Nanobody variants against an acyl-homoserine-lactone synthase

The target, an acyl-homoserine-lactone synthase from Pseudomonadota: MQVITGPAEVLPNNLYAKVAGYRHQVFVEQLGWALHTENGMESDQFDRADTVYVVAQDDNGHISGCARLLPTSRPYLLGEIFPQLLNGLAPPCSPEVWELSRFAAVDLNGQAKMPGQFSSSGARKLLEESVACAVSHGAKRLITVSPIGVERLLSRSEYHAHRAGPPMIIGGHPIFACWIDLD

The starting binder, a 125-residue nanobody: EVQLLESGGGEVQPGGSLRLSCAASGFTISNNGMSWYRQAPGKQREWVSTISISGGTNYAESVKGRFTISRDNAKNTLYLQMSSLRAEDTAVYYCAKSPGPPFATFINSDNPHYWGQGTLVTVKP

The predicted pose of the binder on its target:
Amino acid sequence: MQVITGPAEVLPNNLYAKVAGYRHQVFVEQLGWALHTENGMESDQFDRADTVYVVAQDDNGHISGCARLLPTSRPYLLGEIFPQLLNGLAPPCSPEVWELSRFAAVDLNGQAKMPGQFSSSGARKLLEESVACAVSHGAKRLITVSPIGVERLLSRSEYHAHRAGPPMIIGGHPIFACWIDLD
Amino acid sequence: EVQLLESGGGEVQPGGSLRLSCAASGFTISNNGMSWYRQAPGKQREWVSTISISGGTNYAESVKGRFTISRDNAKNTLYLQMSSLRAEDTAVYYCAKSPGPPFATFINSDNPHYWGQGTLVTVKP
Repeated sequence: MQVITGPAEVLPNNLYAKVAGYRHQVFVEQLGWALHTENGMESDQFDRADTVYVVAQDDNGHISGCARLLPTSRPYLLGEIFPQLLNGLAPPCSPEVWELSRFAAVDLNGQAKMPGQFSSSGARKLLEESVACAVSHGAKRLITVSPIGVERLLSRSEYHAHRAGPPMIIGGHPIFACWIDLD
Repeated sequence: EVQLLESGGGEVQPGGSLRLSCAASGFTISNNGMSWYRQAPGKQREWVSTISISGGTNYAESVKGRFTISRDNAKNTLYLQMSSLRAEDTAVYYCAKSPGPPFATFINSDNPHYWGQGTLVTVKP
């Protein structure tokens, strides 16, 4: 698993287009999410010049995972779309707070020969690289919009995660704003 | 509590057809991405088909043109119509509720889908 990070303009070999295609395959095709797509690519208004991507590739150069990091000093998903998850508190706006979104560690080209090992270890490594990337940009904390139960998943990776507000049902799904402390 | 109960599996000859059903309770299927997965002996569970919240359908390449996913929202039931069955379609078939909302942060193949107990489909050699 090789990991490359940076804004789309610094990603090599049209890697951003491959990331957008991977997002379409995972979130739209396999998970059935109603996201905007075009030509087999998934992107939204938060995919912009200052967006930082974390891209995992297998030994053949195929995408095996992705994550998106957004500075909270500019518009971001929780602040613009789901501020109600903060239970009346103002959305963070700080160079020390970044948003993590579009995190997936699904091996679409993987073999069935190593059940669970790649998905589990790949997700852990992708999260570690995402945190390191965020820290390199000055982050002290990450904030996310996540389904219930993500805090238990994060404890397996030794990160201190806690709720930024109570869960709410949005679109039929229980979700919450989740803090991840990066110390 | 989310529950998914698959039925409709059985033995069938090559070229035959079966219809799988998945009765859902504890949530509304039309508010969720709903999927079928399968697991052949000695292999990992693999994605077969998904019907999205908006009703759009997607299929694994190996089943395109032979399988049709559908749902009956009044019965809260997911279906998989399988036709032109082949030996390689032999597997335990699982109904799945996709994890969370369109913006969920942490997704991998096992995380945090809700699964049924599965129904066995055997296509005779």

The site spans a helix and loop at target Glu29 to Trp33, a loop carrying target His173, and a largely hydrophobic region around target Phe103, Val145, Pro147 and Leu154. The binder's CDR2 and framework meet the first, CDR1 meets the second, and CDR3 reaches all three. Numbering is sequential along each chain and follows no antibody scheme; residues belong to the binder unless marked as the target's. All structures and binding effects are computed predictions, with nothing measured experimentally. Each step starts from the parent sequence, the best design so far.

Step 1. With Pro102Val and Phe103Ile introduced, predicted affinity falls. In the parent sequence, Pro102 rests on target Trp33 and Phe103 on target Leu77 and Phe82. The variant cannot be placed reliably. Two β-branched residues may fail to reproduce the shape given by a rigid proline and a flat ring.

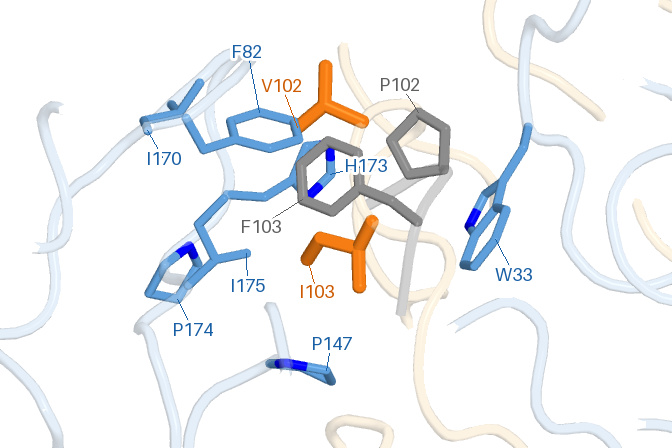
Pro102Val and Phe103Ile near target Trp33, Phe82 and Ile175, with old side chains gray, new ones orange and target residues blue. These views use one predicted model apiece and draw its polar contacts as dashes; the text goes by what most predictions agree on, which may be fewer bonds.

Step 2. After Ala104Ile, Thr105Ile and Phe106Leu, computed affinity holds, and the parent sequence stays. Ile104 meets target Ser146 in place of Trp33 and Pro147. Ile105 takes over Phe106's packing against target Phe103, Val150 and Leu154, while Leu106 inherits Thr105's backbone hydrogen bond to target Phe103. This exchange of roles may explain the tolerance, although Asn31 loses its bond to target His173.

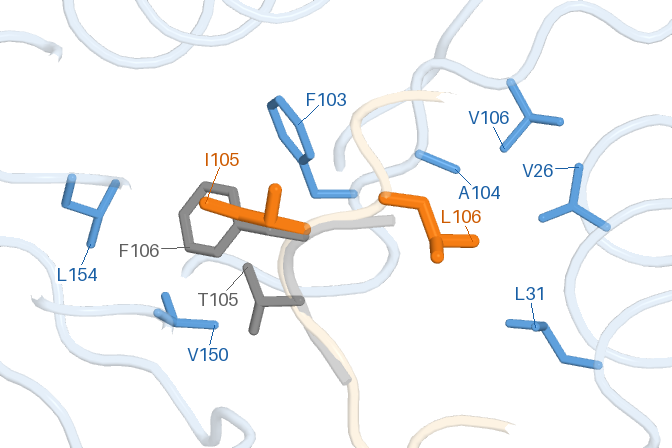
Thr105Ile and Phe106Leu with target Leu31, Phe103, Val150 and Leu154.

Step 3. Relative to the parent sequence, Asn108Leu with Pro112Leu is predicted to bind better, and both changes are carried forward. Leu108, like the asparagine, only grazes the area around target Ala123. Leu112 brushes target Leu153, where proline had no stable contact. Such light contacts do not explain the gain; added hydrophobicity or a freer CDR3 backbone may contribute.

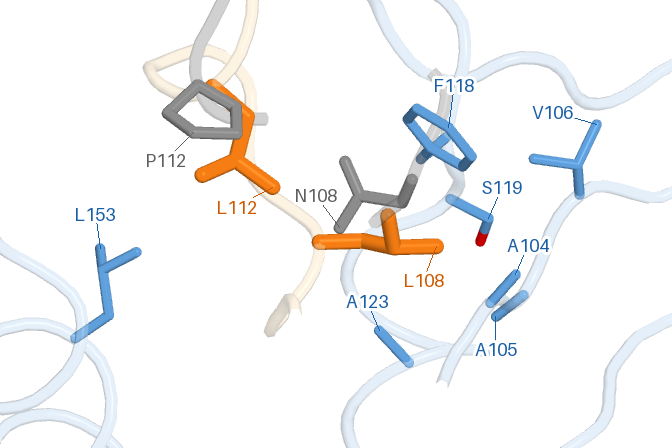
Asn108Leu and Pro112Leu with target Phe118, Ala123 and Leu153.

Step 4. With Phe106His and Asp110Tyr introduced, modelled affinity holds steady, and neither is kept. Both old residues touch the target only lightly in the current parent sequence. In a shifted pose, His106 lies against target Phe27, Trp33 and Pro147, and Tyr110 hydrogen-bonds to target Gln30. Contacts lost at Thr50, Pro99 and Pro102 may offset these gains.

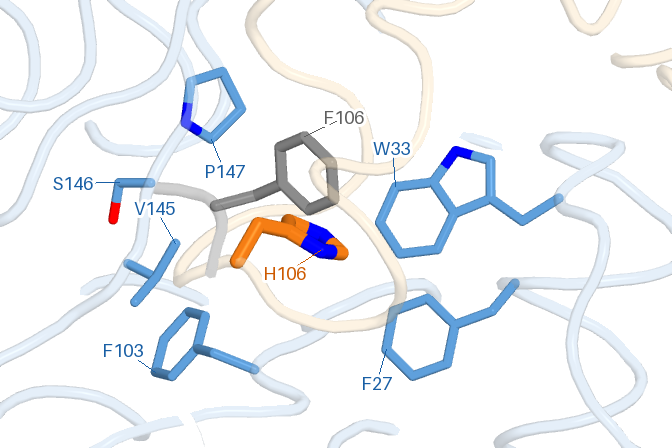
Phe106His with target Phe27, Trp33 and Pro147, the old binder laid onto the new pose.

Step 5. As a result of Pro101Ile and Phe106Tyr, predicted affinity decreases. Ile101 keeps proline's partners, target His173 and Ile175, and Tyr106 settles against target Trp33 and Pro147. However, Ile53 loses its backbone bond with target Gly32, and Pro99 and Pro102 lose packing. A local gain may come at the expense of the wider fit.

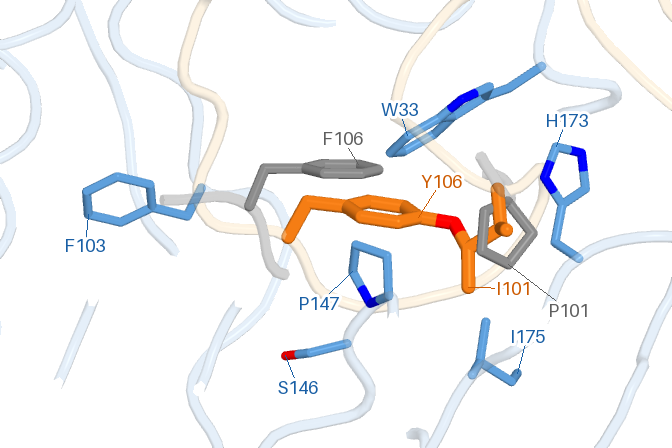
Pro101Ile and Phe106Tyr with target Trp33, Pro147, His173 and Ile175.

Step 6. Relative to the parent sequence, the combination of Asn32Tyr, Thr105Leu and His113Phe is expected to bind about the same, and is set aside. Tyr32 in CDR1 adds a hydrogen bond to the backbone of target Gly172. Position 105 moves its backbone pairing from target Val145 to target Arg102 and Phe103, and position 113 moves from target Phe118 to target Leu31. With Thr50 also losing its bond to target Glu29, the trade appears even.

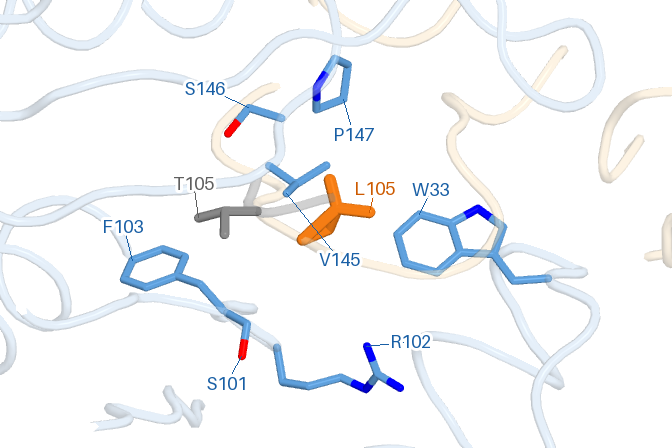
Thr105Leu with target Trp33, Arg102, Phe103 and Val145.

Step 7. With Asn31Gln and Asn58Tyr introduced, computed affinity rises, and this variant becomes the parent sequence. Position 31 bonds to target His173 through its backbone with either side chain. In CDR2, Tyr58 covers target Val28 as well as Glu29, and Thr50 gains packing against that glutamate. The broader ring on the helix is a plausible cause, though it is not tested alone.

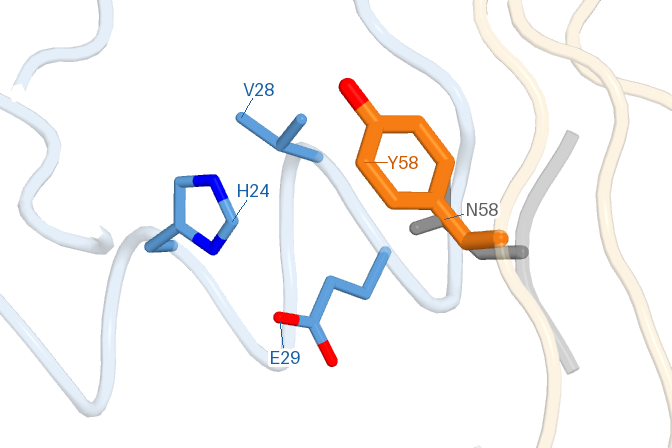
Asn58Tyr with target His24, Val28 and Glu29.

Step 8. As a result of Thr50Ser, Ser98Leu and Ile107Val, predicted affinity decreases sharply, and no dependable complex emerges. In the parent sequence, Thr50 hydrogen-bonds to the backbone of target Glu29 and Gln30, Ser98 does so with target Leu31, and Ile107 contacts target Trp33 and Phe118. Leucine cannot supply serine's hydroxyl, and the other changes each remove a carbon from a packed side chain. Any of these could matter.

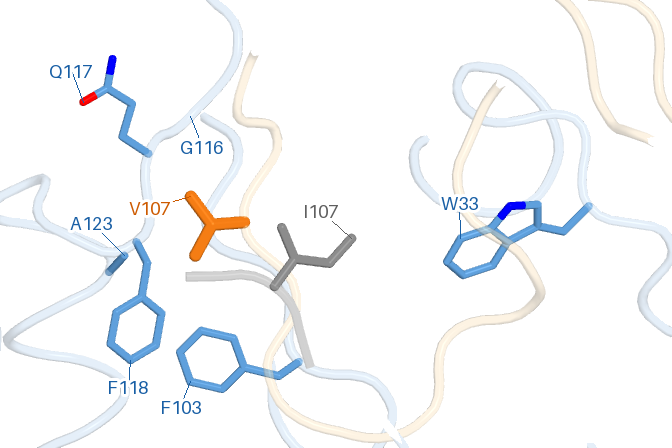
Ile107Val with target Trp33, Phe103 and Phe118.

Step 9. Relative to the parent sequence, Asn32Pro with Asp110Gly is predicted to bind worse. Position 32 skims target His173 either way. Asp110 lies against target Phe118 and bonds to the backbone of target Ser120, whereas glycine makes no lasting contact. Phe103, Ile107 and Leu108 also lose packing, which suggests a loosened CDR3.

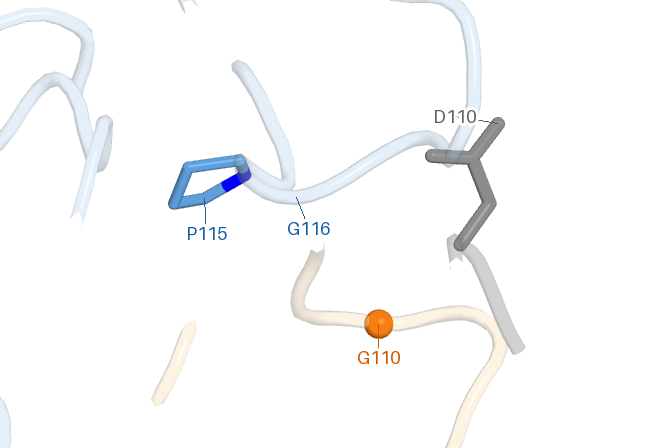
Asp110Gly with target Pro115 and Gly116, the old binder laid onto the new pose.

Step 10. With Ser52Thr and Leu112Tyr introduced, modelled affinity falls. Thr52 sits on target Gly32 as serine does, but Tyr112 gives up leucine's contact with target Phe118 and scarcely reaches target Pro147. Tyr58 gains target His24, while Trp47 and Thr50 lose contacts with target Gln30. The larger, more polar ring at 112 may fit poorly.

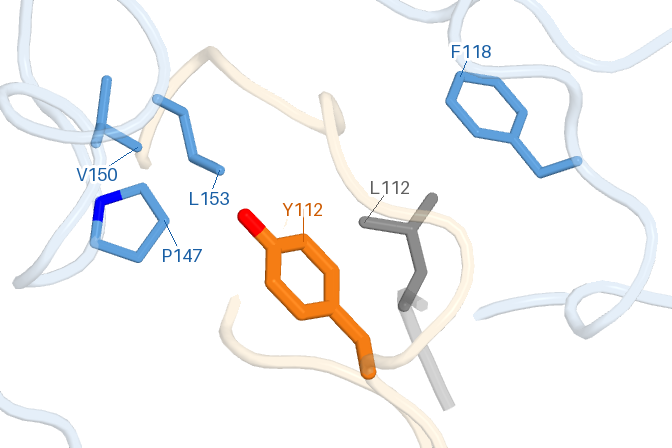
Leu112Tyr with target Phe118, Pro147, Val150 and Leu153.

Step 11. After Tyr58Asn, Thr105Leu and His113Phe, computed affinity holds, leaving the parent sequence in place. Asn58 no longer reaches target Val28. Leu105 touches target Ser101 and Val145 but lacks threonine's hydrogen bonds to target Leu100, Arg102, Phe103 and Val145. Position 113 trades target Gly116 for the hydrophobic target Leu31 and Phe118, which may compensate.

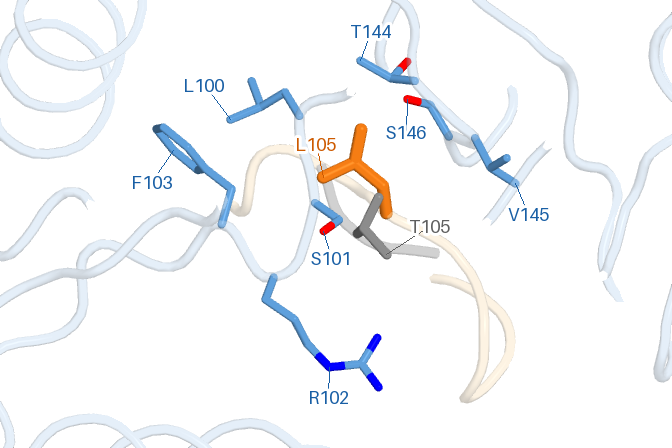
Thr105Leu with target Leu100, Ser101, Phe103 and Val145.

Step 12. Relative to the parent sequence, the combination of Gln31Asn, Thr105Leu and Asp110Gly is expected to bind worse. Position 31 keeps its backbone bond to target His173. Leu105 and Gly110 make only glancing contacts, without their predecessors' hydrogen bonds, and Leu108 leaves target Leu154. The cost therefore seems to lie mainly in CDR3.

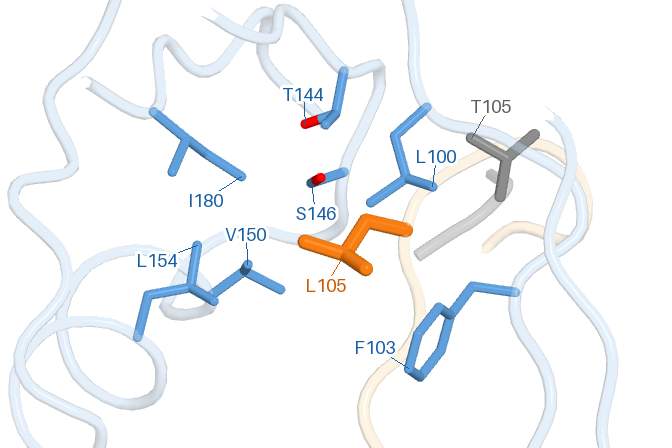
Thr105Leu with target Phe103, Thr144, Ser146 and Leu154.

Step 13. With just Thr105Leu and Asp110Gly introduced, predicted affinity falls, so the loss does not require the change at 31. Of threonine's bonds, Leu105 retains only the backbone pairing with target Val145, and Gly110 hardly meets target Phe118. Every variant carrying Gly110 is predicted to be weaker, while Leu105 is tolerated in steps 6 and 11, making glycine the likelier cause.

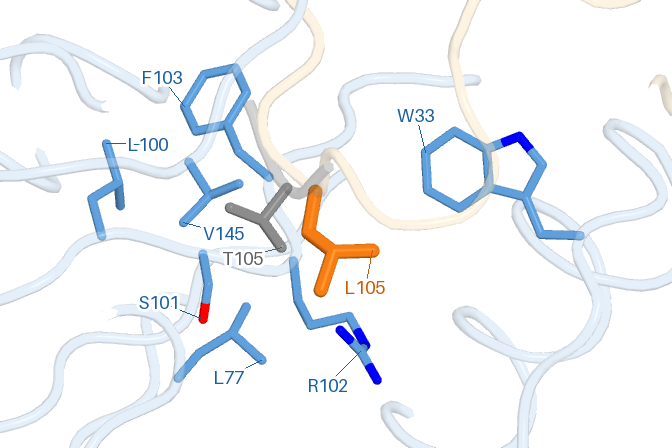
Thr105Leu with target Trp33, Arg102, Phe103 and Val145.

Step 14. After Ser98Asn and Ala104Pro, modelled affinity holds, and neither is kept. Asn98 preserves serine's bond to the backbone of target Leu31 and adds one to target Gln30. Position 104 swaps target Pro147 for target Leu77. Together with step 8, this suggests that position 98 accepts a larger side chain if it can still donate a hydrogen bond.

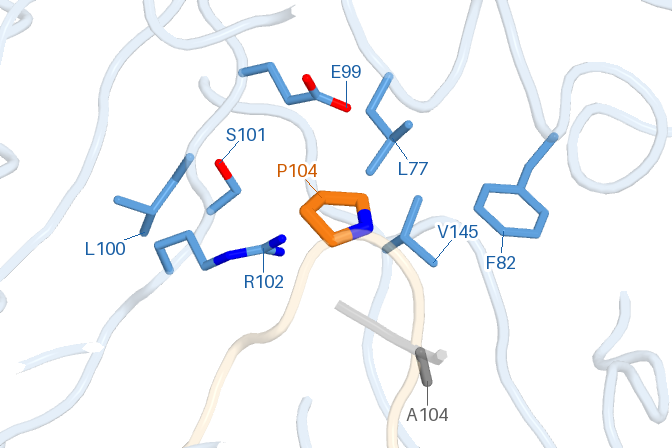
Ala104Pro with target Leu77, Phe82 and Val145, the old binder laid onto the new pose.

Step 15. Relative to the parent sequence, the combination of Gln31Asn, Pro99Asn and Asp110Leu is predicted to bind far better, and all three are carried forward. Position 31 keeps its backbone bond, and Asn99 gives up proline's contacts with target Leu31 and Trp33. Leu110 lies against target Phe118 and Ser120, replacing aspartate's bond to the latter with backbone pairing to the former. Leucine plausibly suits an aromatic neighbour better than a carboxylate, which is costly to remove from water.

The framework adjusts too: Gln44, Arg45 and Trp47 gain contacts with target Gly110, Pro115 and Glu29, respectively, while some earlier contacts with the target helix lapse. Removing the proline may permit this rearrangement, so no single change gets the credit.

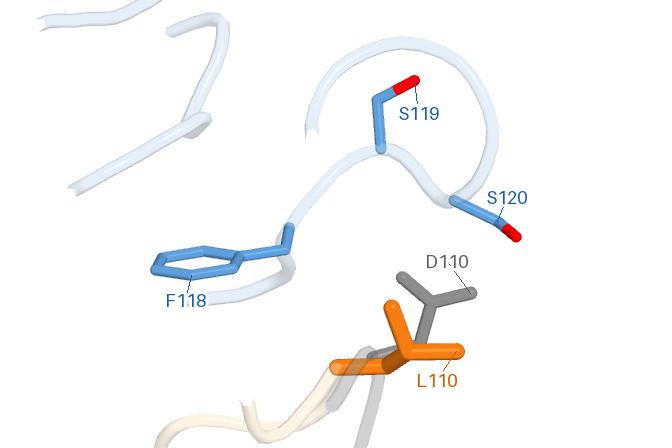
Asp110Leu with target Phe118, Ser119 and Ser120.

Step 16. With Thr105Lys and Leu112Val introduced, computed affinity falls steeply, and the binder's placement becomes uncertain. In the parent sequence, Thr105 rests on target Val145, while Leu112 contacts target Leu31 and Phe118 and pairs its backbone with target Gly116. Lysine may bring charge into a largely nonpolar space, and valine may be too short to replace leucine.

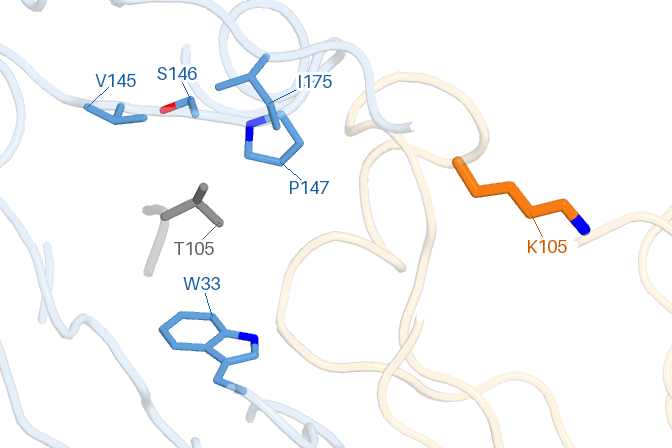
Thr105Lys with target Trp33, Val145 and Pro147, the variant laid onto the earlier design's pose.

Step 17. As a result of Ser54Ile and Thr105Phe, predicted affinity decreases greatly. Ile54 in CDR2 firms up a faint contact with target Ala34. Phe105 leaves target Val145 for target Trp33, Leu35, Leu77, Phe82 and Arg102, and Ile107 loses target Pro147. The contacts alone do not explain so large a drop, though the bulky ring may displace the loop.

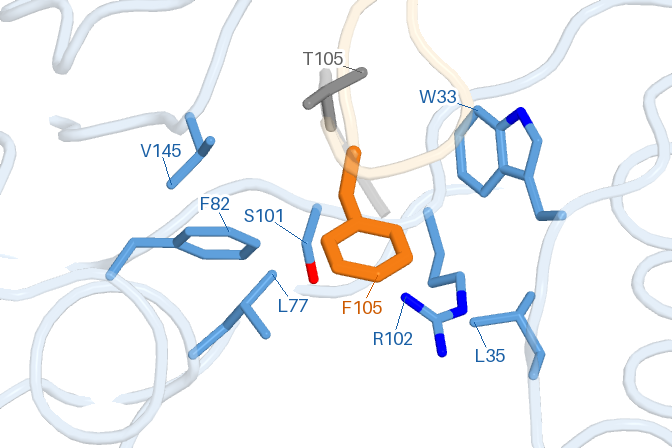
Thr105Phe with target Trp33, Leu35, Leu77, Phe82 and Val145.

The best design is that of step 15, predicted to bind far better than the start. It carries Asn58Tyr, Pro99Asn, Asn108Leu, Asp110Leu and Pro112Leu, with position 31 back at asparagine.

Its sequence: EVQLLESGGGEVQPGGSLRLSCAASGFTISNNGMSWYRQAPGKQREWVSTISISGGTYYAESVKGRFTISRDNAKNTLYLQMSSLRAEDTAVYYCAKSNGPPFATFILSLNLHYWGQGTLVTVKP

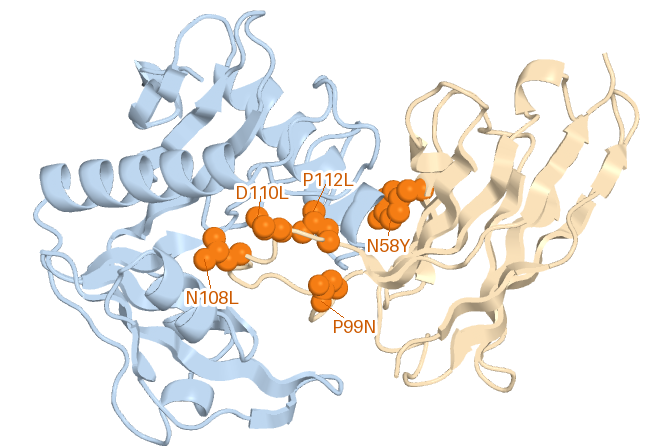
The whole final complex, with the target pale blue, the binder pale orange and side chains that differ from the start as orange spheres.

Against this target, the predictions favor a hydrophobic CDR3 that also pairs with the target's backbone. Phe106 and Leu108 cover the region around target Phe103 and Leu154, while Ile107, Leu110 and Leu112 gather around target Phe118. Positions 106, 110 and 112 form backbone bonds with target Val145, Phe118 and Gly116, respectively. Earlier in the loop, the rings of Pro101, Pro102 and Phe103 line the area around target His173 and Ile175. Along the target helix ending at Leu31, the favored design has an aromatic residue at 58 and hydrogen-bond donors at 50 and 98. Its framework adds packing around target Pro115.

The predictions also favor keeping threonine at 105, although leucine and isoleucine are tolerated in some combinations. They argue against lysine or phenylalanine there, glycine at 110, tyrosine or valine at 112, leucine at 98, and the replacements tried at 101 to 103. Each of these cautions is an inference from changes made in groups.